# Reading a minibinder interface on YfcL, mutant by mutant

The binder covered a mostly helical face of a YfcL family protein from Aliamphritea, where leucines and aromatic side chains lay beside an acidic loop. The binder, a 93-residue miniprotein, met this surface with its first and fifth helices and the stretch leading into its third.

Target sequence: MTDYHTYAETVYQQLLNMEANASSEQLFTYSYLLGHISLISSAEGNTSEEFISSVEQSLEDAFKVDYLEDEDKADILSVWQQLNTAG

Starting binder: QRLRRSRREYKELFLEHAERLAELVRNGASDDEIREALEEAARDIGPLPGVFKSIADDPELFEAFVEELRRRGSPDLRAVASILFAFAPERQQ

Modelled complex:
């Protein structure tokens, strides 16, 4: 498995590439996720699985206090899934 | 007019306020001007209370947020948007 920080950098750069041609709505979605990835990237960890779990926890906590519409939460999670399944 | 504004997607409002903050930092705005901009954004964006209001209301978090923006020198919209989401206090207590 890829280590924590290598995986974090990989998904961070992939998301930055996606932002290059983002619409305003996509820019919000990508920036929301990018903020969480950036926050967790500076934390300690050993494995990519730890990184993934930490980002998911960070998003779950944020969804409790950010009153996003269900569709917008789904969009954020869909982008997150894309990053983790990398085609 | 209020009905039109309340139907406006908060995502567009968020990006407009993030761009405003980027402009303020690029133009050398004071801490007071930046705090006022965060407070204005918080009044506009009910669905995202933790993004603007929490930073404005917590002196230590506000100072760290302003420091990060100024460290960038000339932050663009994307940088400010991601920093706003990274500094929300519910993510770190």
């Amino acid at each position: 498995m890829t280590d924590y920080h290598t995986y974090a950098e990989t998904v961070y750069q992939q998301l930055l590439n996606m932002e290059a041609n983002a619409s305003s709505e996509q820019l919000f979605t990508y920036s929301y996720l990018l903020g969480h990835i950036s926050l967790i990237s500076s934390a300690e960890g050993n494995t990519s699985e730890e990184f993934i779990s930490s980002v998911e926890q960070s998003l779950e906590d944020a969804f409790k206090v950010d009153y996003l519409e269900d569709e917008d939460k789904a969009d954020i999670l869909s982008v997150w899934q894309q990053l983790n399944t990398a085609g | 007019q209020r009905l039109r504004r309340s139907r406006r997607e908060y995502k567009e409002l968020f990006l407009e306020h993030a761009e405003r903050l980027a402009e303020l930092v690029r133009n050398g705005a004071s801490d007071d001007e930046i705090r006022e901009a965060l407070e204005e954004a918080a009044r506009d964006i009910g669905p995202l209370p933790g993004v603007f209001k929490s930073i404005a209301d917590d002196p230590e978090l506000f100072e760290a947020f302003v420091e990060e923006l100024r460290r960038r020198g000339s932050p663009d919209l994307r940088a400010v948007a991601s920093i706003l989401f990274a500094f929300a206090p519910e993510r770190q207590q």

All structures and binding effects here were predicted, and none was measured. Mutations always refer to the binder, and target residues are labelled as such.

## 1. R91L

R91, in helix 5, formed a salt bridge with target D66. Swapping in leucine was expected to hurt badly, and no reliable binding pose emerged. Leucine cannot pair with a carboxylate, so the lost charge pairing was a plausible cause.

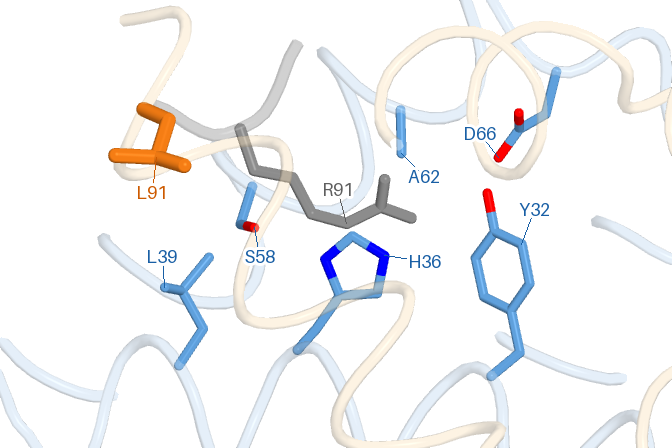
R91L laid onto the earlier pose near target Y32, H36 and D66, with the old side chain gray, the new one orange and target residues blue. Dashes in these pictures mark polar contacts in a single prediction; some don't hold up in repeat predictions, and the text doesn't count them.

## 2. P49G

P49, in helix 3 of the starting design, rested against target Y67. With glycine there, the modelled interaction got much weaker and the binder could not be placed confidently. Glycine probably gave up both the ring contact and the backbone stiffness that proline supplied.

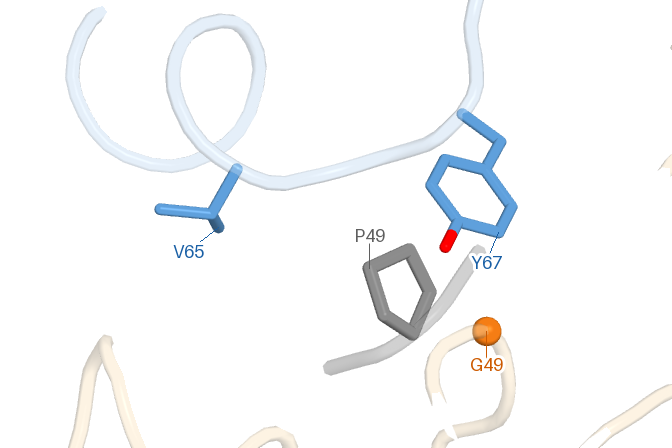
P49G beside target V65 and Y67.

## 3. P89A

P89 sat in helix 5 without a consistent target contact. Alanine was expected to help greatly, and this became the best design so far. A89 packed against target H36. Proline lacks the backbone NH that a helix uses for hydrogen bonding, so removing it may also have let this end of the helix settle onto the target.

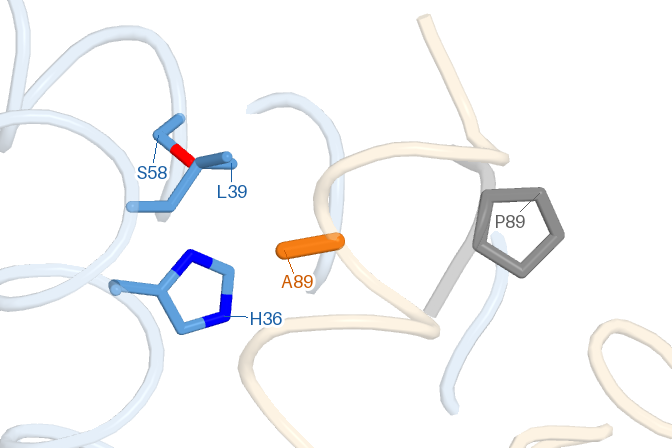
P89A near target H36, L39 and S58, with the old binder laid onto the new pose.

## 4. L3E, R4E, E16R, R26E

L3 and R4 lay in the N-terminal loop, E16 and R26 in helix 1, and none held a steady contact. Together, the mutations made the modelled interaction much weaker than with P89A alone.

The new residues also stayed off the target, but binder Y10 lost its contacts with target L68, E69 and D72. Added net negative charge may have suited the acidic target poorly, though no single mutation could be blamed.

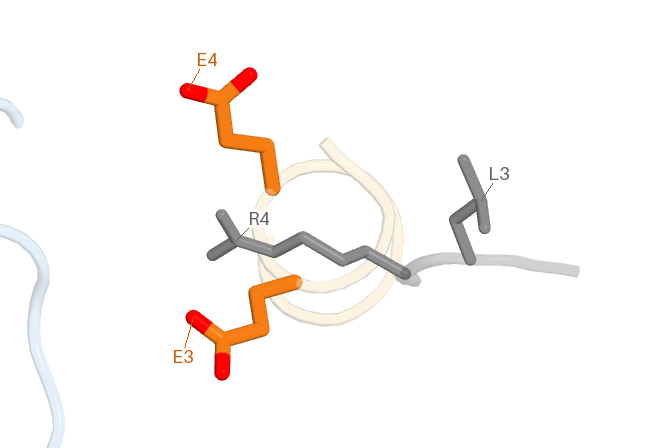
L3E and R4E, with the old binder laid onto the new pose and no target residue close enough to draw.

## 5. Q92R

Q92, late in helix 5, leaned on target D61. Arginine here was expected to hurt considerably.

R92 touched target V65 and formed a salt bridge with target D66, while binder K11 gained one with target E25. Binder Y10 picked up target F28 but again lost target L68, E69 and D72. The new charge pairs may have come at the cost of a better fit along helix 1.

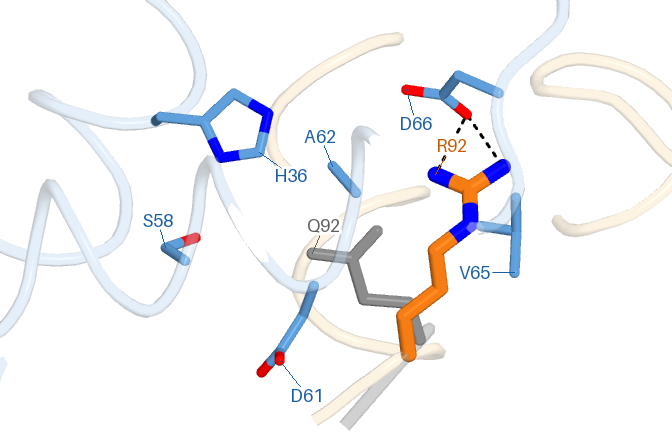
Q92R among target D61, V65 and D66.

## 6. L21I, F62L, A86K, E90K

L21 (helix 1) and F62 (helix 4) had no steady target contacts. In helix 5, A86 touched target G35 and E90 touched target L39. The modelled interaction got stronger, so all four mutations were carried forward with P89A as the best design so far.

K86 reached both target G35 and L39, and K90 kept the L39 contact. Binder Y10 gained target F28, and binder K11 paired with target E25. Lysine's long hydrocarbon stem can pack against leucine while its charge complements an acidic protein. That may explain the gain, but the mutations were never separated.

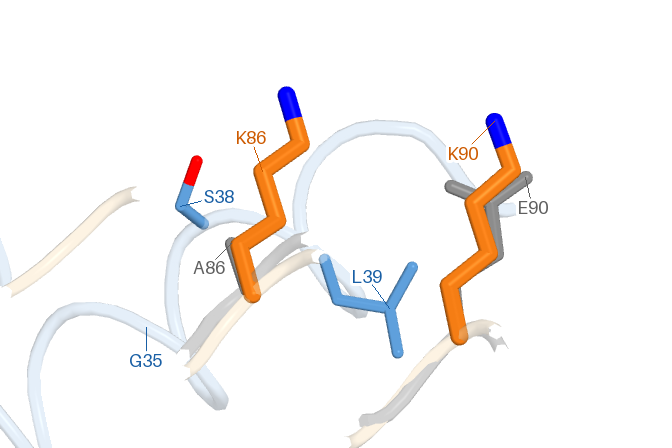
A86K and E90K near target G35, S38 and L39.

## 7. K11N, R78H, A89V, Q93M

K11, in helix 1, packed on target F28 and made salt bridges with target E25 and D72. In helix 5, R78 touched target E19 and L27, and A89 touched target H36. The terminal Q93 lay against target L39.

This combination was expected to hurt severely, and it yielded no trustworthy pose. Lost positive charge or crowding by the branched valine could each have contributed.

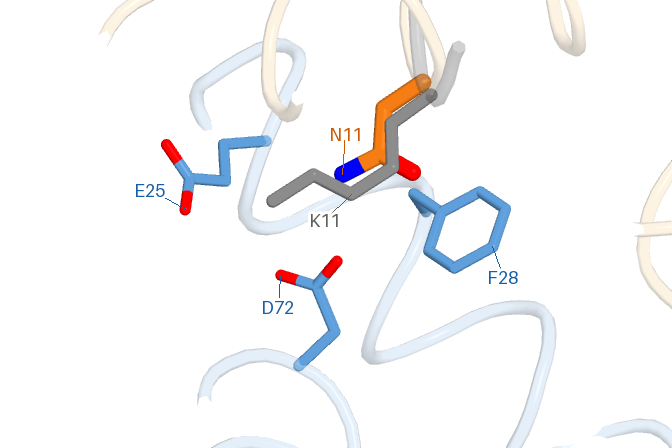
K11N laid onto the earlier pose beside target E25, F28 and D72.

## 8. A37V

A37, in helix 2, made no lasting target contact. Valine left the modelled interaction essentially unchanged and was not kept. It stayed off the target too. Binder R7 gained a contact with target E69 as binder Y10 lost its hydrogen bond to that residue's backbone, suggesting that this bond alone was not decisive.

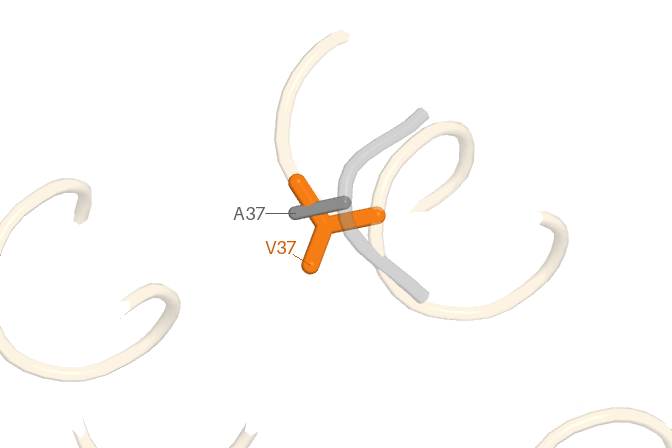
A37V, with no target residue near enough to show.

## 9. G50D

G50, in helix 3, had no steady partner on the target. With aspartate, the modelled interaction got weaker.

D50 found no partner either. Binder R7 paired with target D72, but binder Y10 lost target L68 and E69, and binder K11 stopped packing on D72. An extra negative charge or altered backbone preferences may have acted indirectly.

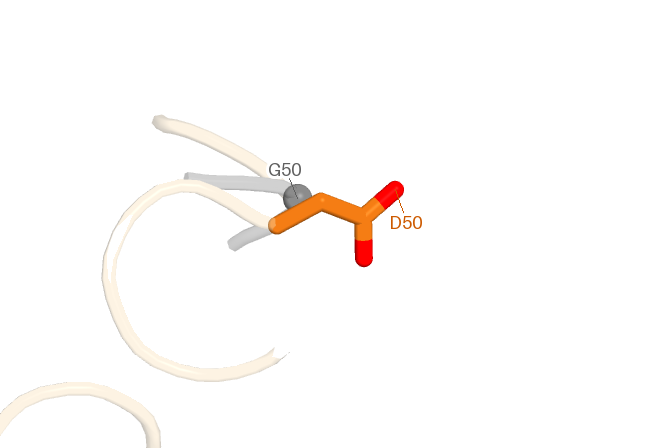
G50D, with no target residue within drawing distance.

## 10. Q92Y

In the best design so far, Q92 only grazed target D61, A62 and V65. Tyrosine was expected neither to help nor to hurt, and it was not adopted. Y92 packed on target A62, V65 and D66 and hydrogen-bonded to D66. As with arginine, new contacts at this position brought no predicted benefit.

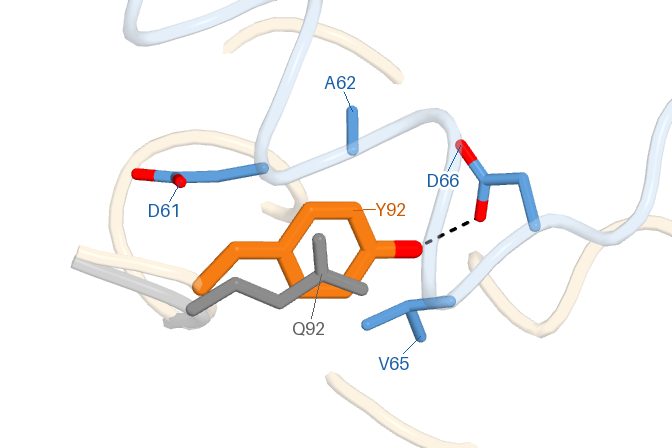
Q92Y next to target D61, A62, V65 and D66.

## 11. K11I, F14L, L15V, L77V

In helix 1, K11 bridged target E25 and D72, F14 packed on target F28, and L15 met target S24 and L27. L77 reached the same L27 from helix 5. The modelled interaction weakened sharply.

I11 and L14 still touched target F28, but position 11 lost its salt bridges and both valines scarcely reached target L27. Binder Y10 lost target L68 and E69. New salt bridges from binder R4 and R7 apparently could not offset the thinner packing and missing lysine.

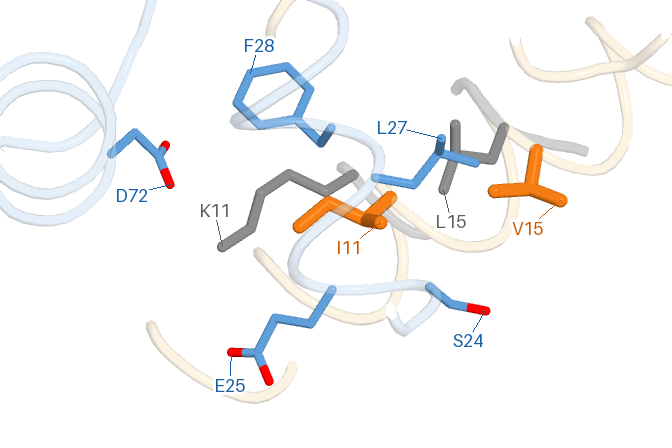
K11I and L15V facing target S24, E25, L27, F28 and D72.

## 12. Y10V, L48M, R78Y, S82Y

Y10, in helix 1, packed on target F28 and L68 and hydrogen-bonded to target D72 and the E69 backbone. Loop residue L48 touched target F28 and D66. In helix 5, R78 met target E19 and L27, and S82 met target L34. Changing all four was expected to hurt a great deal.

The binder shifted position. V10, M48 and Y78 held no steady contacts, and Y82 merely brushed target H36. Removing one aromatic anchor while adding bulk elsewhere probably spoiled the fit.

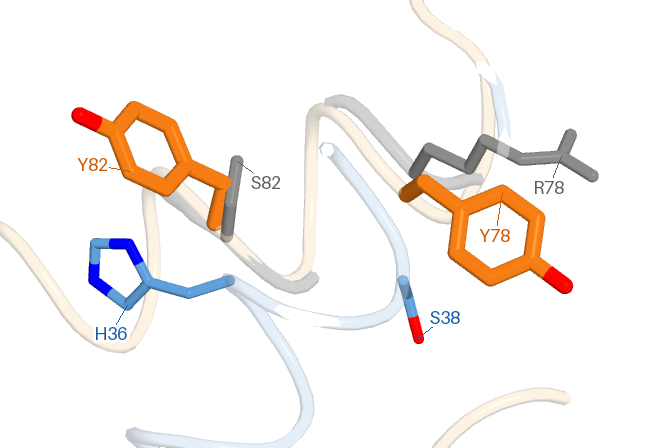
R78Y and S82Y near target H36 and S38, with the old binder laid onto the new pose.

## 13. F85Y

F85, in helix 5, nestled against target F28, S31 and Y32. Tyrosine made the modelled interaction far weaker, leaving no dependable pose. It adds only a hydroxyl, which suggests that this site lacked either room or a hydrogen-bond partner for that group.

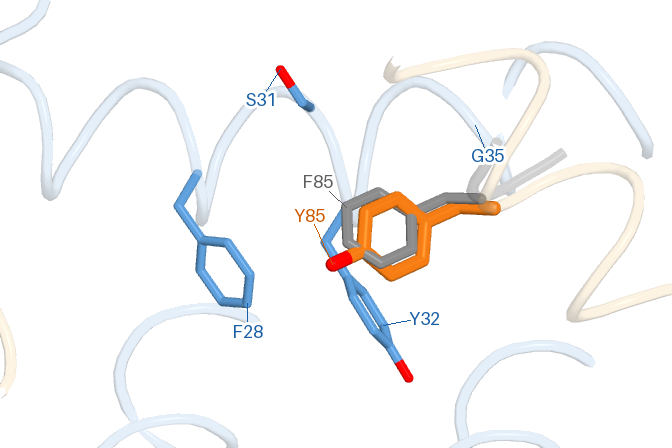
F85Y among target F28, S31, Y32 and G35.

## 14. F14W

F14 packed against target F28 from helix 1. Tryptophan was expected to hurt substantially.

W14 kept that contact, and binder R7 and L48 gained target D72 and L68, respectively. However, binder Y10 lost target L68 and E69, and binder K11 no longer packed on D72. The larger ring may have displaced its neighbors.

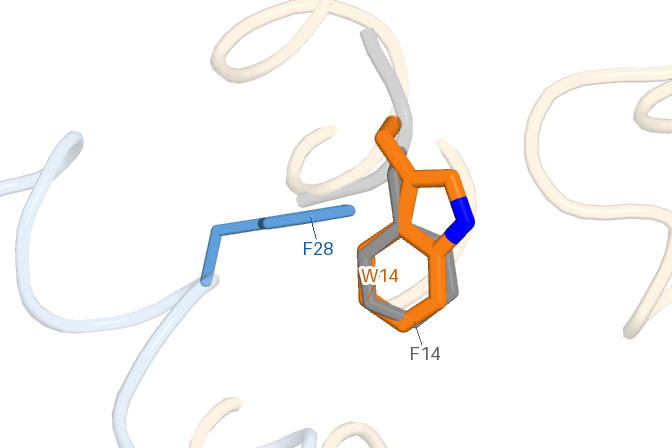
F14W against target F28.

## 15. P47S

Loop residue P47 packed on target Y67 and shared a backbone hydrogen bond with it. The modelled interaction held about level with serine, so proline stayed. S47 only skimmed target D66 and Y67, while binder R7 gained a salt bridge with target E71. Either that compensated or the proline contact mattered little.

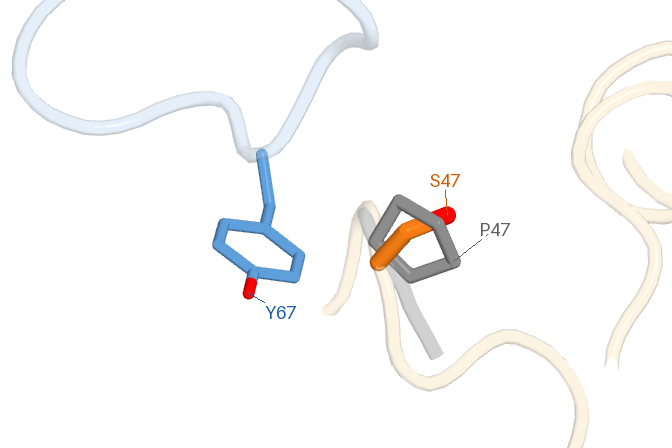
P47S beside target Y67.

## 16. K11R

K11 lay across target F28, pairing with target E25 and D72. Although arginine keeps the charge, it was expected to hurt.

R11 kept target F28 and D72, added a salt bridge with target D75, and hydrogen-bonded to target T29 and the E25 backbone. Binder R7 gained salt bridges too. However, the E25 salt bridge disappeared and binder Y10 lost target L68, so lysine's slimmer tip may have fitted better.

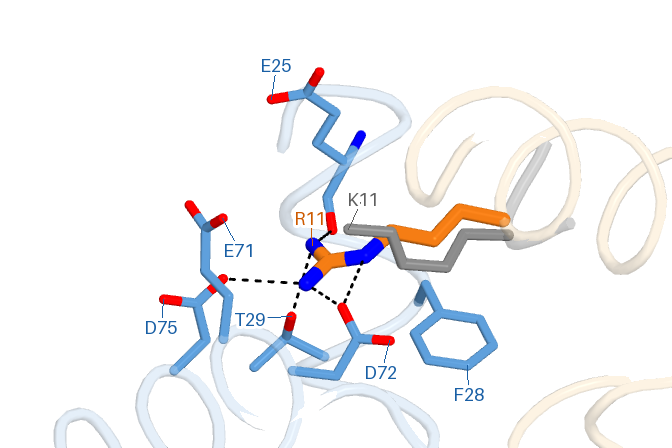
K11R near target E25, F28, T29, D72 and D75.

## 17. R5M, R78L, F85M, Q92T

R5, in the N-terminal loop, had no steady contact. In helix 5, R78 touched target E19 and L27, F85 sat against target F28, S31 and Y32, and Q92 grazed target D61, A62 and V65.

The modelled interaction got much weaker, with no credible pose. Losing the F85 ring was a reasonable suspect given mutant 13, but two arginines were also removed.

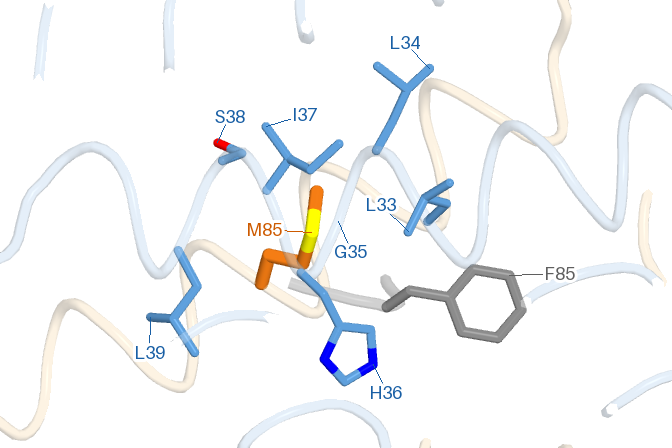
F85M laid onto the earlier pose near target L34, G35 and H36.

## What the predictions favor on this target

The best design overall was mutant 6, carrying L21I, F62L, A86K, P89A and E90K. It had a confident modelled interface and was predicted to bind far more strongly than the starting design.

Final binder: QRLRRSRREYKELFLEHAERIAELVRNGASDDEIREALEEAARDIGPLPGVFKSIADDPELLEAFVEELRRRGSPDLRAVASILFKFAAKRQQ

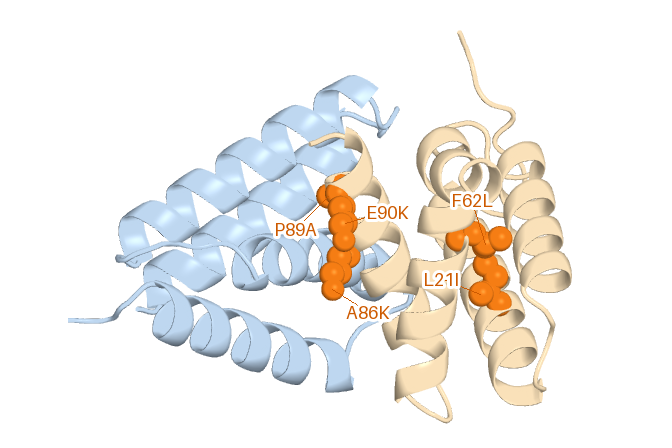
The final complex, with the target pale blue, the binder pale orange and side chains that differ from the start as orange spheres.

The predictions favored a close hydrophobic fit around target F28, supplied by binder Y10, F14, L48 and F85 and the stem of K11. Phenylalanine did better than tryptophan at 14 and tyrosine at 85. Binder L15 and L77 covered target L27, with R78 and the small S82 alongside, although these positions were only changed in groups.

Along the target's acidic residues, the predictions favored lysine at binder position 11 and tyrosine at 10, whose contact with target L68 vanished in several weaker mutants. Binder R91 and P49 looked worth keeping from the early mutants, though neither held a steady contact in the final model. In helix 5, alanine beat proline at 89, facing target H36, and lysines at 86 and 90 covered target L39 as part of a favorable group.

The changes to avoid were extra bulk around target F28, arginine at binder positions 11 or 92, and probably shortened hydrophobic side chains and added negative charge. New salt bridges did not reliably improve predicted binding, especially when the packing around binder Y10 suffered.